Scientist: The target is a helix-turn-helix conjugative transposon-like domain-containing protein from Paenibacillaceae.

Its sequence is: MEAQNDPRVVPDDEFLTLLHRAKQNDPEAVLQLIELYKGDILRVSKYIHSPAEDAVSDIILEFLELIKEQEDQDK

The starting antibody Fv, numbered sequentially along each chain, is: VH: EVQLVESGGGVVQPGGSLRLSCAASGFIFIAAEMSWIRQAPGKGLEWVSGISVIVNFPYYRDSVKGRFTISRDNSRKTLYLQMNSLRAEDTAVYYCARRLFGGGGISRIDYWGQGTTVTVSS VL: DIVMTQTPLSLPVTPGEPASISCRSNQDISDDDGDSYLEWYLQKPGQSPRLLIYKASNRASGVPDRFSGSGAGTDFTLRISRVEAEDVGVYYCMQNEYLPFTFGQGTKVDIK

Structure prediction before any mutation:
Amino acid sequence: MEAQNDPRVVPDDEFLTLLHRAKQNDPEAVLQLIELYKGDILRVSKYIHSPAEDAVSDIILEFLELIKEQEDQDK
Amino acid sequence: EVQLVESGGGVVQPGGSLRLSCAASGFIFIAAEMSWIRQAPGKGLEWVSGISVIVNFPYYRDSVKGRFTISRDNSRKTLYLQMNSLRAEDTAVYYCARRLFGGGGISRIDYWGQGTTVTVSS
Amino acid sequence: DIVMTQTPLSLPVTPGEPASISCRSNQDISDDDGDSYLEWYLQKPGQSPRLLIYKASNRASGVPDRFSGSGAGTDFTLRISRVEAEDVGVYYCMQNEYLPFTFGQGTKVDIK
Repeated sequence: MEAQNDPRVVPDDEFLTLLHRAKQNDPEAVLQLIELYKGDILRVSKYIHSPAEDAVSDIILEFLELIKEQEDQDK
Repeated sequence: EVQLVESGGGVVQPGGSLRLSCAASGFIFIAAEMSWIRQAPGKGLEWVSGISVIVNFPYYRDSVKGRFTISRDNSRKTLYLQMNSLRAEDTAVYYCARRLFGGGGISRIDYWGQGTTVTVSS
Repeated sequence: DIVMTQTPLSLPVTPGEPASISCRSNQDISDDDGDSYLEWYLQKPGQSPRLLIYKASNRASGVPDRFSGSGAGTDFTLRISRVEAEDVGVYYCMQNEYLPFTFGQGTKVDIK
């Protein structure tokens, strides 16, 4: 019996490629990472006192800084 | 294979401190939101704290806020819980758990460690 | 805090028969898109919890298809179409839409 994949899970190899592209400032990769984590971004934004759109922008900037600070990851 | 291994549990008096660690392997650590969930002896599960992927933002249940501090070290692939001012009701097995995000921002806690035991007693 | 209430708290089962566990929240746990972020876990004796169902009805990887979840808003059900001996343990529902995330009390499933 073949194992079933959960189609809503991003495979590790795809995530690493996406992360590498984002570190190189590829705008499509950055947007895909933001989309992947949009639920978490929105949840964090509820704890910031700014208007919601300003809070989301600040969180995205911090996320991009965090990505660029990360050393290459492995499994 | 995904592994989460908790350590740092022990026996401590009320008012004491402990630091729990959770060593992670087998997955991309920075891709996951990490959580601590506890289970008092003979009782159900209780979410304690989480730390977001985004900006390492910490969340706490009210009963531990101000006493516990969650943190993560991405280079060491390790999650921490610093527990101060411990009380008897903090006695539990503490589980490390990962929460993965999928397409469209869907997330779920899909893997749990084996737990480490904290006993707070006089 | 959102209170999750499970019924029954104890569920003796006969292998081969269906079983159902109910989970009710005291507030609607739907997000803006109408999705309910409700998960089901099984904790077998002496083991850590294992994810069975997420987002009310999605089976996690490696979970047998005899497990299914349904419901939305405030009322949710975990169904086992044909109980097996290996299914014994404590089942928990959890909502993870609103902080703090909260679990039901657990339903202990045992063989009769």

Colleague: Every structure and every effect on binding here comes from computation rather than experiment.

Scientist: Writing H: and L: for the heavy and light chains and leaving target residues unprefixed, are H:Ile54Leu and H:Phe57Tyr affinity-maturing? In CDR-H2, H:Ile54 rests against Tyr37, Asp40, Ile41, Ile59 and Phe63, and H:Phe57 against Val44 and Tyr47.

Colleague: No, predicted affinity stays about flat, so the starting design remains the current lead. H:Leu54 loses Ile59 and H:Tyr57 loses Tyr47, but both keep their other neighbours, as might be expected of conservative swaps.

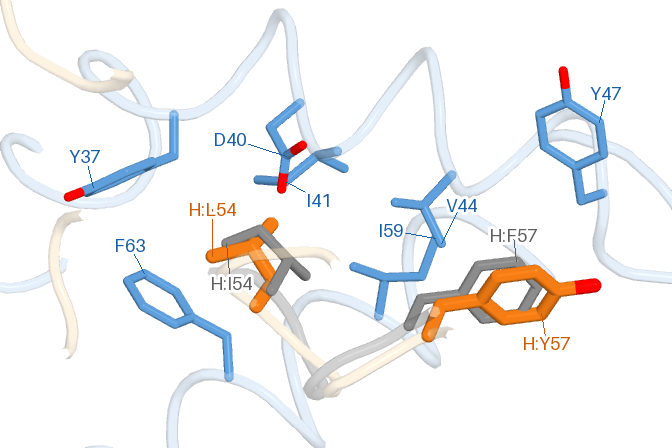
H:Ile54Leu and H:Phe57Tyr near Tyr37, Ile41, Val44 and Tyr47, with old side chains gray, new ones orange and target residues blue. Dashes in these pictures mark polar contacts in a single prediction; only those that persist from model to model count as bonds in the text.

Scientist: In CDR-H3, H:Phe101 lies against Tyr37 and Asp40. What consequence does H:Phe101Ile have for binding?

Colleague: Essentially none is predicted, and it is set aside. H:Ile101 keeps Tyr37 and trades Asp40 for Leu36, so an aliphatic side chain apparently serves as well as the ring.

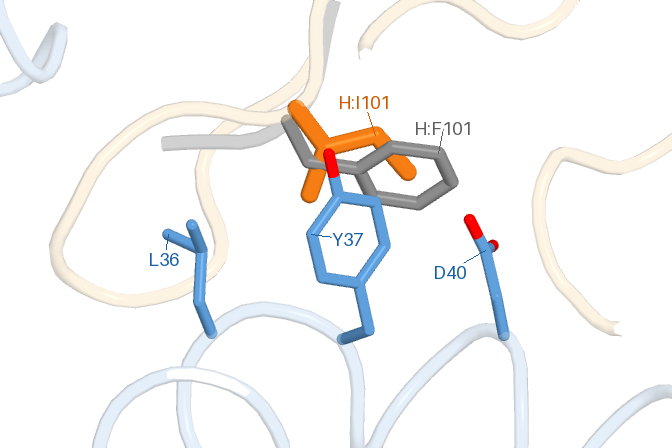
H:Phe101Ile with Leu36, Tyr37 and Asp40.

Scientist: H:Ala32 in CDR-H1 has no lasting contact with the target. Would an H:Ala32His variant lose grip?

Colleague: No, its grip is predicted to tighten, making it the current lead. The histidine makes no lasting contact either, so its own contacts don't explain the gain. It may reposition neighbouring loops: H:Ile54 now reaches Val44, and H:Phe101 leaves Asp40 and picks up Val10 and Leu36.

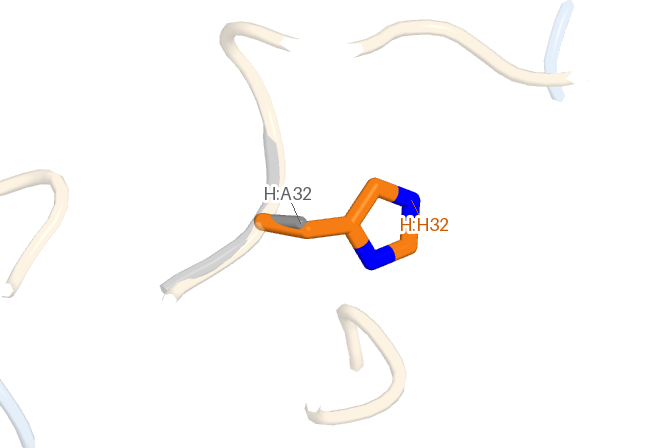
H:Ala32His, with no target residue near enough to draw.

Scientist: How would H:Ile30Phe with H:Val55Leu change engagement? H:Ile30 in CDR-H1 meets Gln70 and Gln73, and H:Val55 in CDR-H2 meets Glu62.

Colleague: The pair strengthens predicted engagement, and both carry forward. H:Phe30 keeps the glutamines and extends to Phe15 and Leu19, while H:Leu55 stays on Glu62. Burying more hydrophobic surface plausibly outweighs losses elsewhere, including the H:Arg99 salt bridge to Asp40, though neither mutation is tested alone.

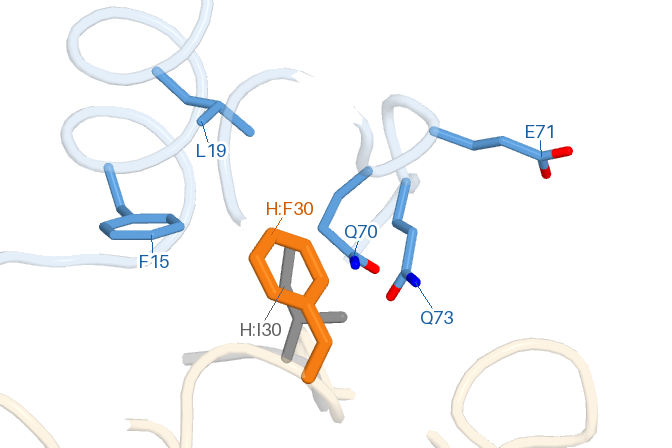
H:Ile30Phe with Phe15, Leu19, Gln70 and Gln73.

Scientist: Would H:Ser52Leu with H:Phe101Ile mature affinity? H:Ser52 in CDR-H2 only grazes Asp40 and Val44, while H:Phe101 now covers Val10, Phe15, Leu36 and Tyr37.

Colleague: No, predicted affinity erodes, and the pair is dropped. H:Leu52 presses on Asp40, and H:Ile101 retains only Leu36 and Tyr37. Since H:Phe101Ile was neutral earlier, I suspect the bulky leucine against a carboxylate, but the lost ring contacts could also matter.

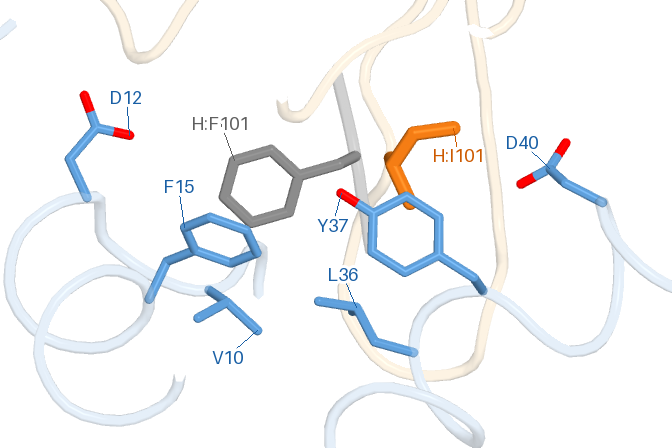
H:Phe101Ile with Val10, Phe15, Leu36 and Tyr37.

Scientist: What do H:Ile54Val, H:Phe101Ile and L:Asp32Tyr together do to binding? H:Ile54 touches Tyr37, Asp40, Ile41, Val44 and Phe63, H:Phe101 sits as before, and L:Asp32 in CDR-L1 has no stable partner.

Colleague: Predicted binding becomes stronger, and all three join the current lead. H:Val54 keeps Asp40, Ile41 and Val44, H:Ile101 sits on Phe15 and Leu36, and L:Tyr32 brushes Lys38. H:Leu55 also gains Ile59, and the heavy framework meets Gln73. Smaller hydrophobic side chains may let the loops settle against the helices, but no single mutation can take the credit.

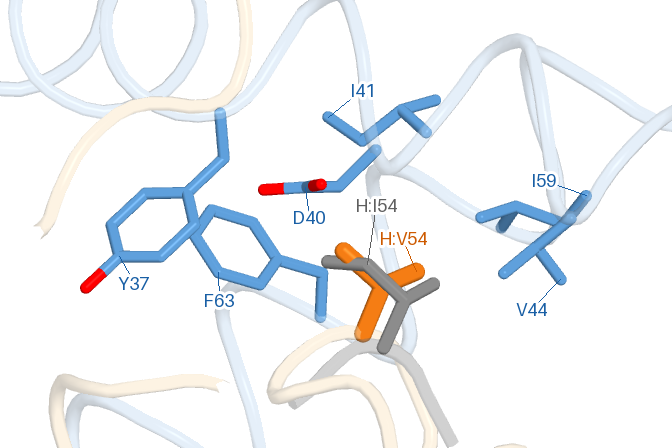
H:Ile54Val with Tyr37, Asp40, Ile41, Val44 and Phe63.

Scientist: H:Glu33 in CDR-H1 sits near the like-charged Asp40, and L:Tyr98 in CDR-L3 makes no steady contact. Would H:Glu33Asn with L:Tyr98Glu loosen the grip?

Colleague: No, the modelled grip stays about the same, and neither is kept. H:Asn33 replaces the repulsion with a hydrogen bond to Asp40, and L:Glu98 skims Arg43. The framework contacts with Gln73 disappear, perhaps cancelling any benefit.

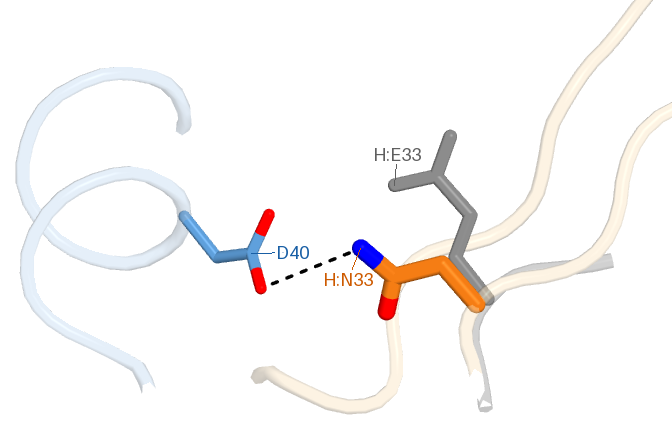
H:Glu33Asn beside Asp40.

Scientist: How would H:Leu100Phe, H:Ile106Val and L:Tyr98Glu alter engagement? In CDR-H3, H:Leu100 leans on Val9 and H:Ile106 on Arg8, while L:Tyr98 has no regular partner.

Colleague: Predicted engagement is about unchanged, so the current lead stands. H:Phe100 leaves Val9, H:Val106 only just reaches Arg8, and L:Glu98 holds nothing. These contacts with the target's N-terminal loop may contribute little, or a new hydrogen bond from H:Asn74 to Gln70 may compensate.

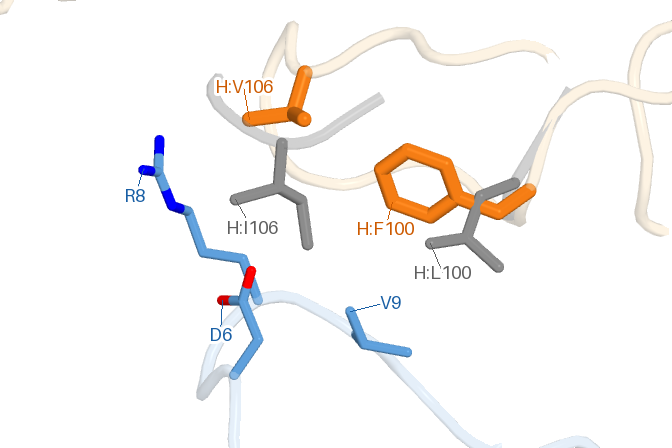
H:Ile106Val and H:Leu100Phe near Asp6, Arg8 and Val9.

Scientist: Are H:Val54Ala and H:Tyr59Leu affinity-maturing? H:Val54 contacts Asp40, Ile41 and Val44. H:Tyr59, also in CDR-H2, lies against Arg43 and Tyr47 and hydrogen-bonds to the Val44 backbone.

Colleague: No, they erode computed affinity and are discarded. H:Ala54 keeps Ile41 and forms a backbone hydrogen bond to Asp40 but loses Val44. H:Leu59, lacking ring and hydroxyl, keeps only Tyr47. Either mutation could leave the helix too thinly covered.

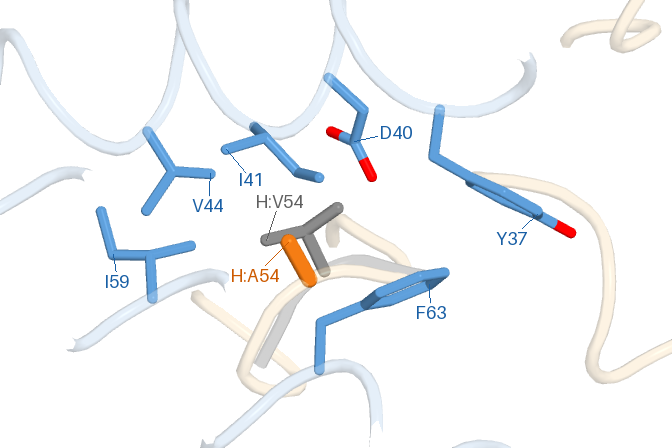
H:Val54Ala with Asp40, Ile41 and Val44.

Scientist: H:Phe30 now nestles among Phe15, Leu19, Ile67 and Gln70, and H:Arg108 in CDR-H3 grazes Val9. What follows from H:Phe30Gln with H:Arg108Lys?

Colleague: Binding is predicted to weaken, so neither stays. H:Gln30 keeps Gln70 and hydrogen-bonds to the Glu71 backbone but gives up the hydrophobic cluster, while H:Lys108 loses touch. The arginine's contact was marginal, so losing the buried ring is the likelier cause.

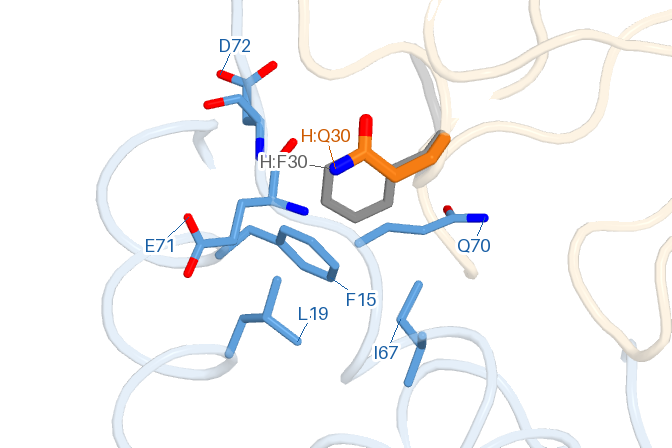
H:Phe30Gln with Phe15, Leu19, Ile67, Gln70 and Glu71.

Scientist: Would H:Val54Gln with L:Tyr32His lose grip? H:Val54 is on Asp40, Ile41 and Val44, and L:Tyr32 lightly touches Lys38.

Colleague: Yes, the predicted grip loosens, and the current lead holds. H:Gln54 lies among Ile41, Ile59 and Phe63, L:His32 makes no lasting contact, and H:Phe30 slips off Phe15 and Ile67. A polar amide probably suits that oily patch poorly, although the light-chain mutation may contribute.

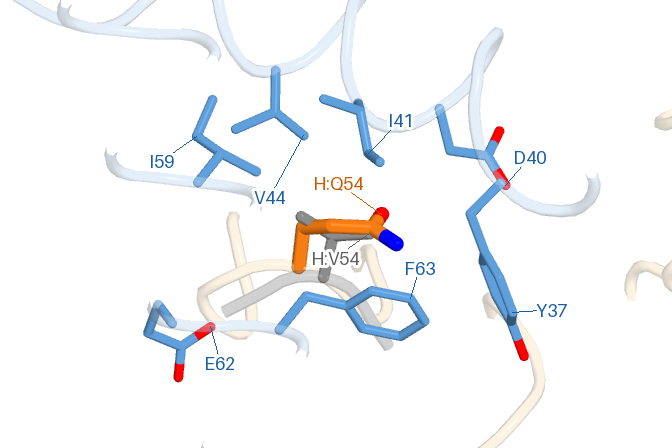
H:Val54Gln with Ile41, Val44, Ile59 and Phe63.

Scientist: L:Phe101 in CDR-L3 rests on Arg43. How would L:Phe101Tyr change engagement?

Colleague: It leaves modelled engagement much as it is and isn't adopted. The ring stays on Arg43 and the tyrosine adds a hydrogen bond to it, which may merely replace bonds to water.

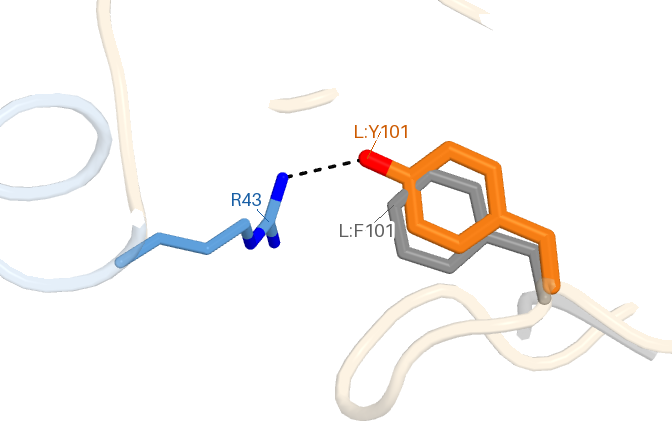
L:Phe101Tyr beside Arg43.

Scientist: Would H:Phe57Ala count as affinity-maturing? The ring lies against Val44 and Tyr47.

Colleague: No, predicted affinity is roughly flat, and the phenylalanine stays. H:Ala57 loses both contacts and the antibody shifts on the target, with H:Glu33 forming a salt bridge to Arg43 and H:Val53 reaching Phe63. The ring seems dispensable, possibly because the new arrangement compensates.

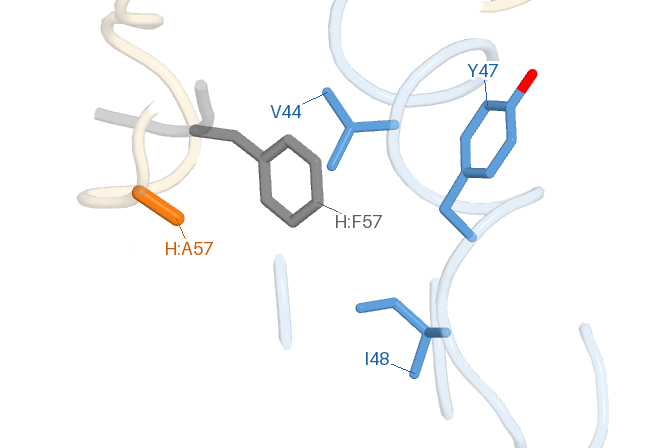
H:Phe57Ala with Val44, Tyr47 and Ile48.

Scientist: What consequence do H:Leu55Gln and H:Leu100Phe have? H:Leu55 sits against Ile59, Glu62 and Phe63, and H:Leu100 against Val9.

Colleague: Predicted binding becomes weaker, so both are rejected. H:Gln55 hydrogen-bonds to Glu62 but abandons Ile59 and Phe63, while H:Phe100 stays on Val9. H:Leu100Phe appeared in a neutral round, which points to lost hydrophobic burial at H:55.

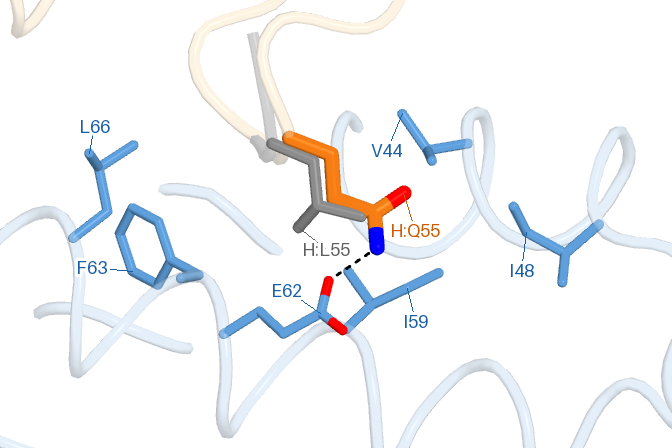
H:Leu55Gln with Ile59, Glu62 and Phe63.

Scientist: Would H:Ile28Gly, H:Leu55Pro and L:Arg59Ser cost grip? H:Ile28 in CDR-H1 touches Asp12, Phe15 and Leu16, H:Leu55 has those same partners Ile59, Glu62 and Phe63, and L:Arg59 in CDR-L2 has none.

Colleague: Yes, the predicted grip loosens greatly, and none is retained. H:Gly28 and L:Ser59 make no steady contact, H:Pro55 lands on Val44 and Ile59, and the antibody shifts, pulling H:Val54 off Asp40 and Val44. Glycine removes a hydrophobic anchor and proline may distort CDR-H2, but their shares can't be separated.

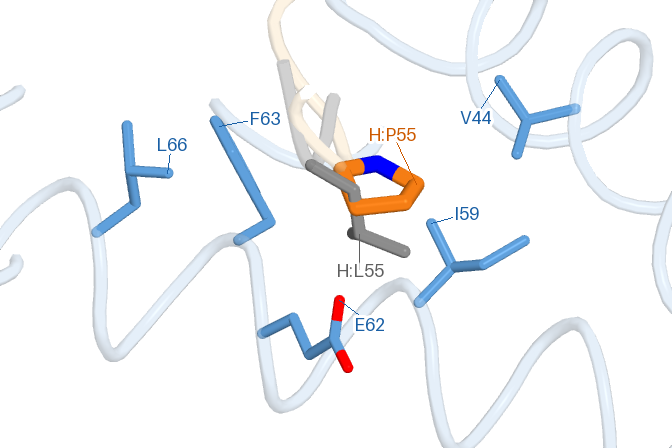
H:Leu55Pro with Val44, Ile59, Glu62 and Phe63.

Scientist: Which design comes out best overall?

Colleague: The one from round six, carrying H:Ile30Phe, H:Ala32His, H:Ile54Val, H:Leu55 in place of valine, H:Phe101Ile and L:Asp32Tyr. It is predicted to bind far better than the start, with moderate confidence in the modelled interface.

Its sequence is: VH: EVQLVESGGGVVQPGGSLRLSCAASGFIFFAHEMSWIRQAPGKGLEWVSGISVVLNFPYYRDSVKGRFTISRDNSRKTLYLQMNSLRAEDTAVYYCARRLIGGGGISRIDYWGQGTTVTVSS VL: DIVMTQTPLSLPVTPGEPASISCRSNQDISDYDGDSYLEWYLQKPGQSPRLLIYKASNRASGVPDRFSGSGAGTDFTLRISRVEAEDVGVYYCMQNEYLPFTFGQGTKVDIK

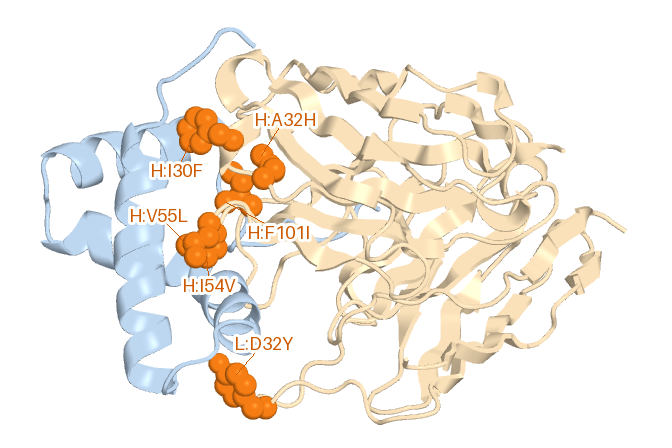
The final complex, with the target pale blue, the binder pale orange and side chains that differ from the start as orange spheres.

Scientist: So what does this target want from a binder?

Colleague: The predictions favor hydrophobic coverage of two helical patches. On one, an aromatic ring at H:30 meets Phe15, Leu19 and Ile67, with isoleucine at H:28 alongside and isoleucine or phenylalanine at H:101 reaching Leu36. On the other, a branched aliphatic residue at H:54 and leucine at H:55 cover Ile41, Val44, Ile59 and Phe63, while tyrosine at H:59 spans Arg43 and Tyr47. Histidine at H:32 is favored too, apparently indirectly, and H:57 is tolerant.

Though the evidence comes from combined mutations, the predictions argue against glutamine at H:30, H:54 or H:55, leucine at H:52 beside Asp40, shrinking H:54 and H:59 together, and pairing glycine at H:28 with proline at H:55. New hydrogen bonds to Asp40, Arg43 or Glu62 bring no predicted gain in these variants, so keeping the hydrophobic patches covered comes first.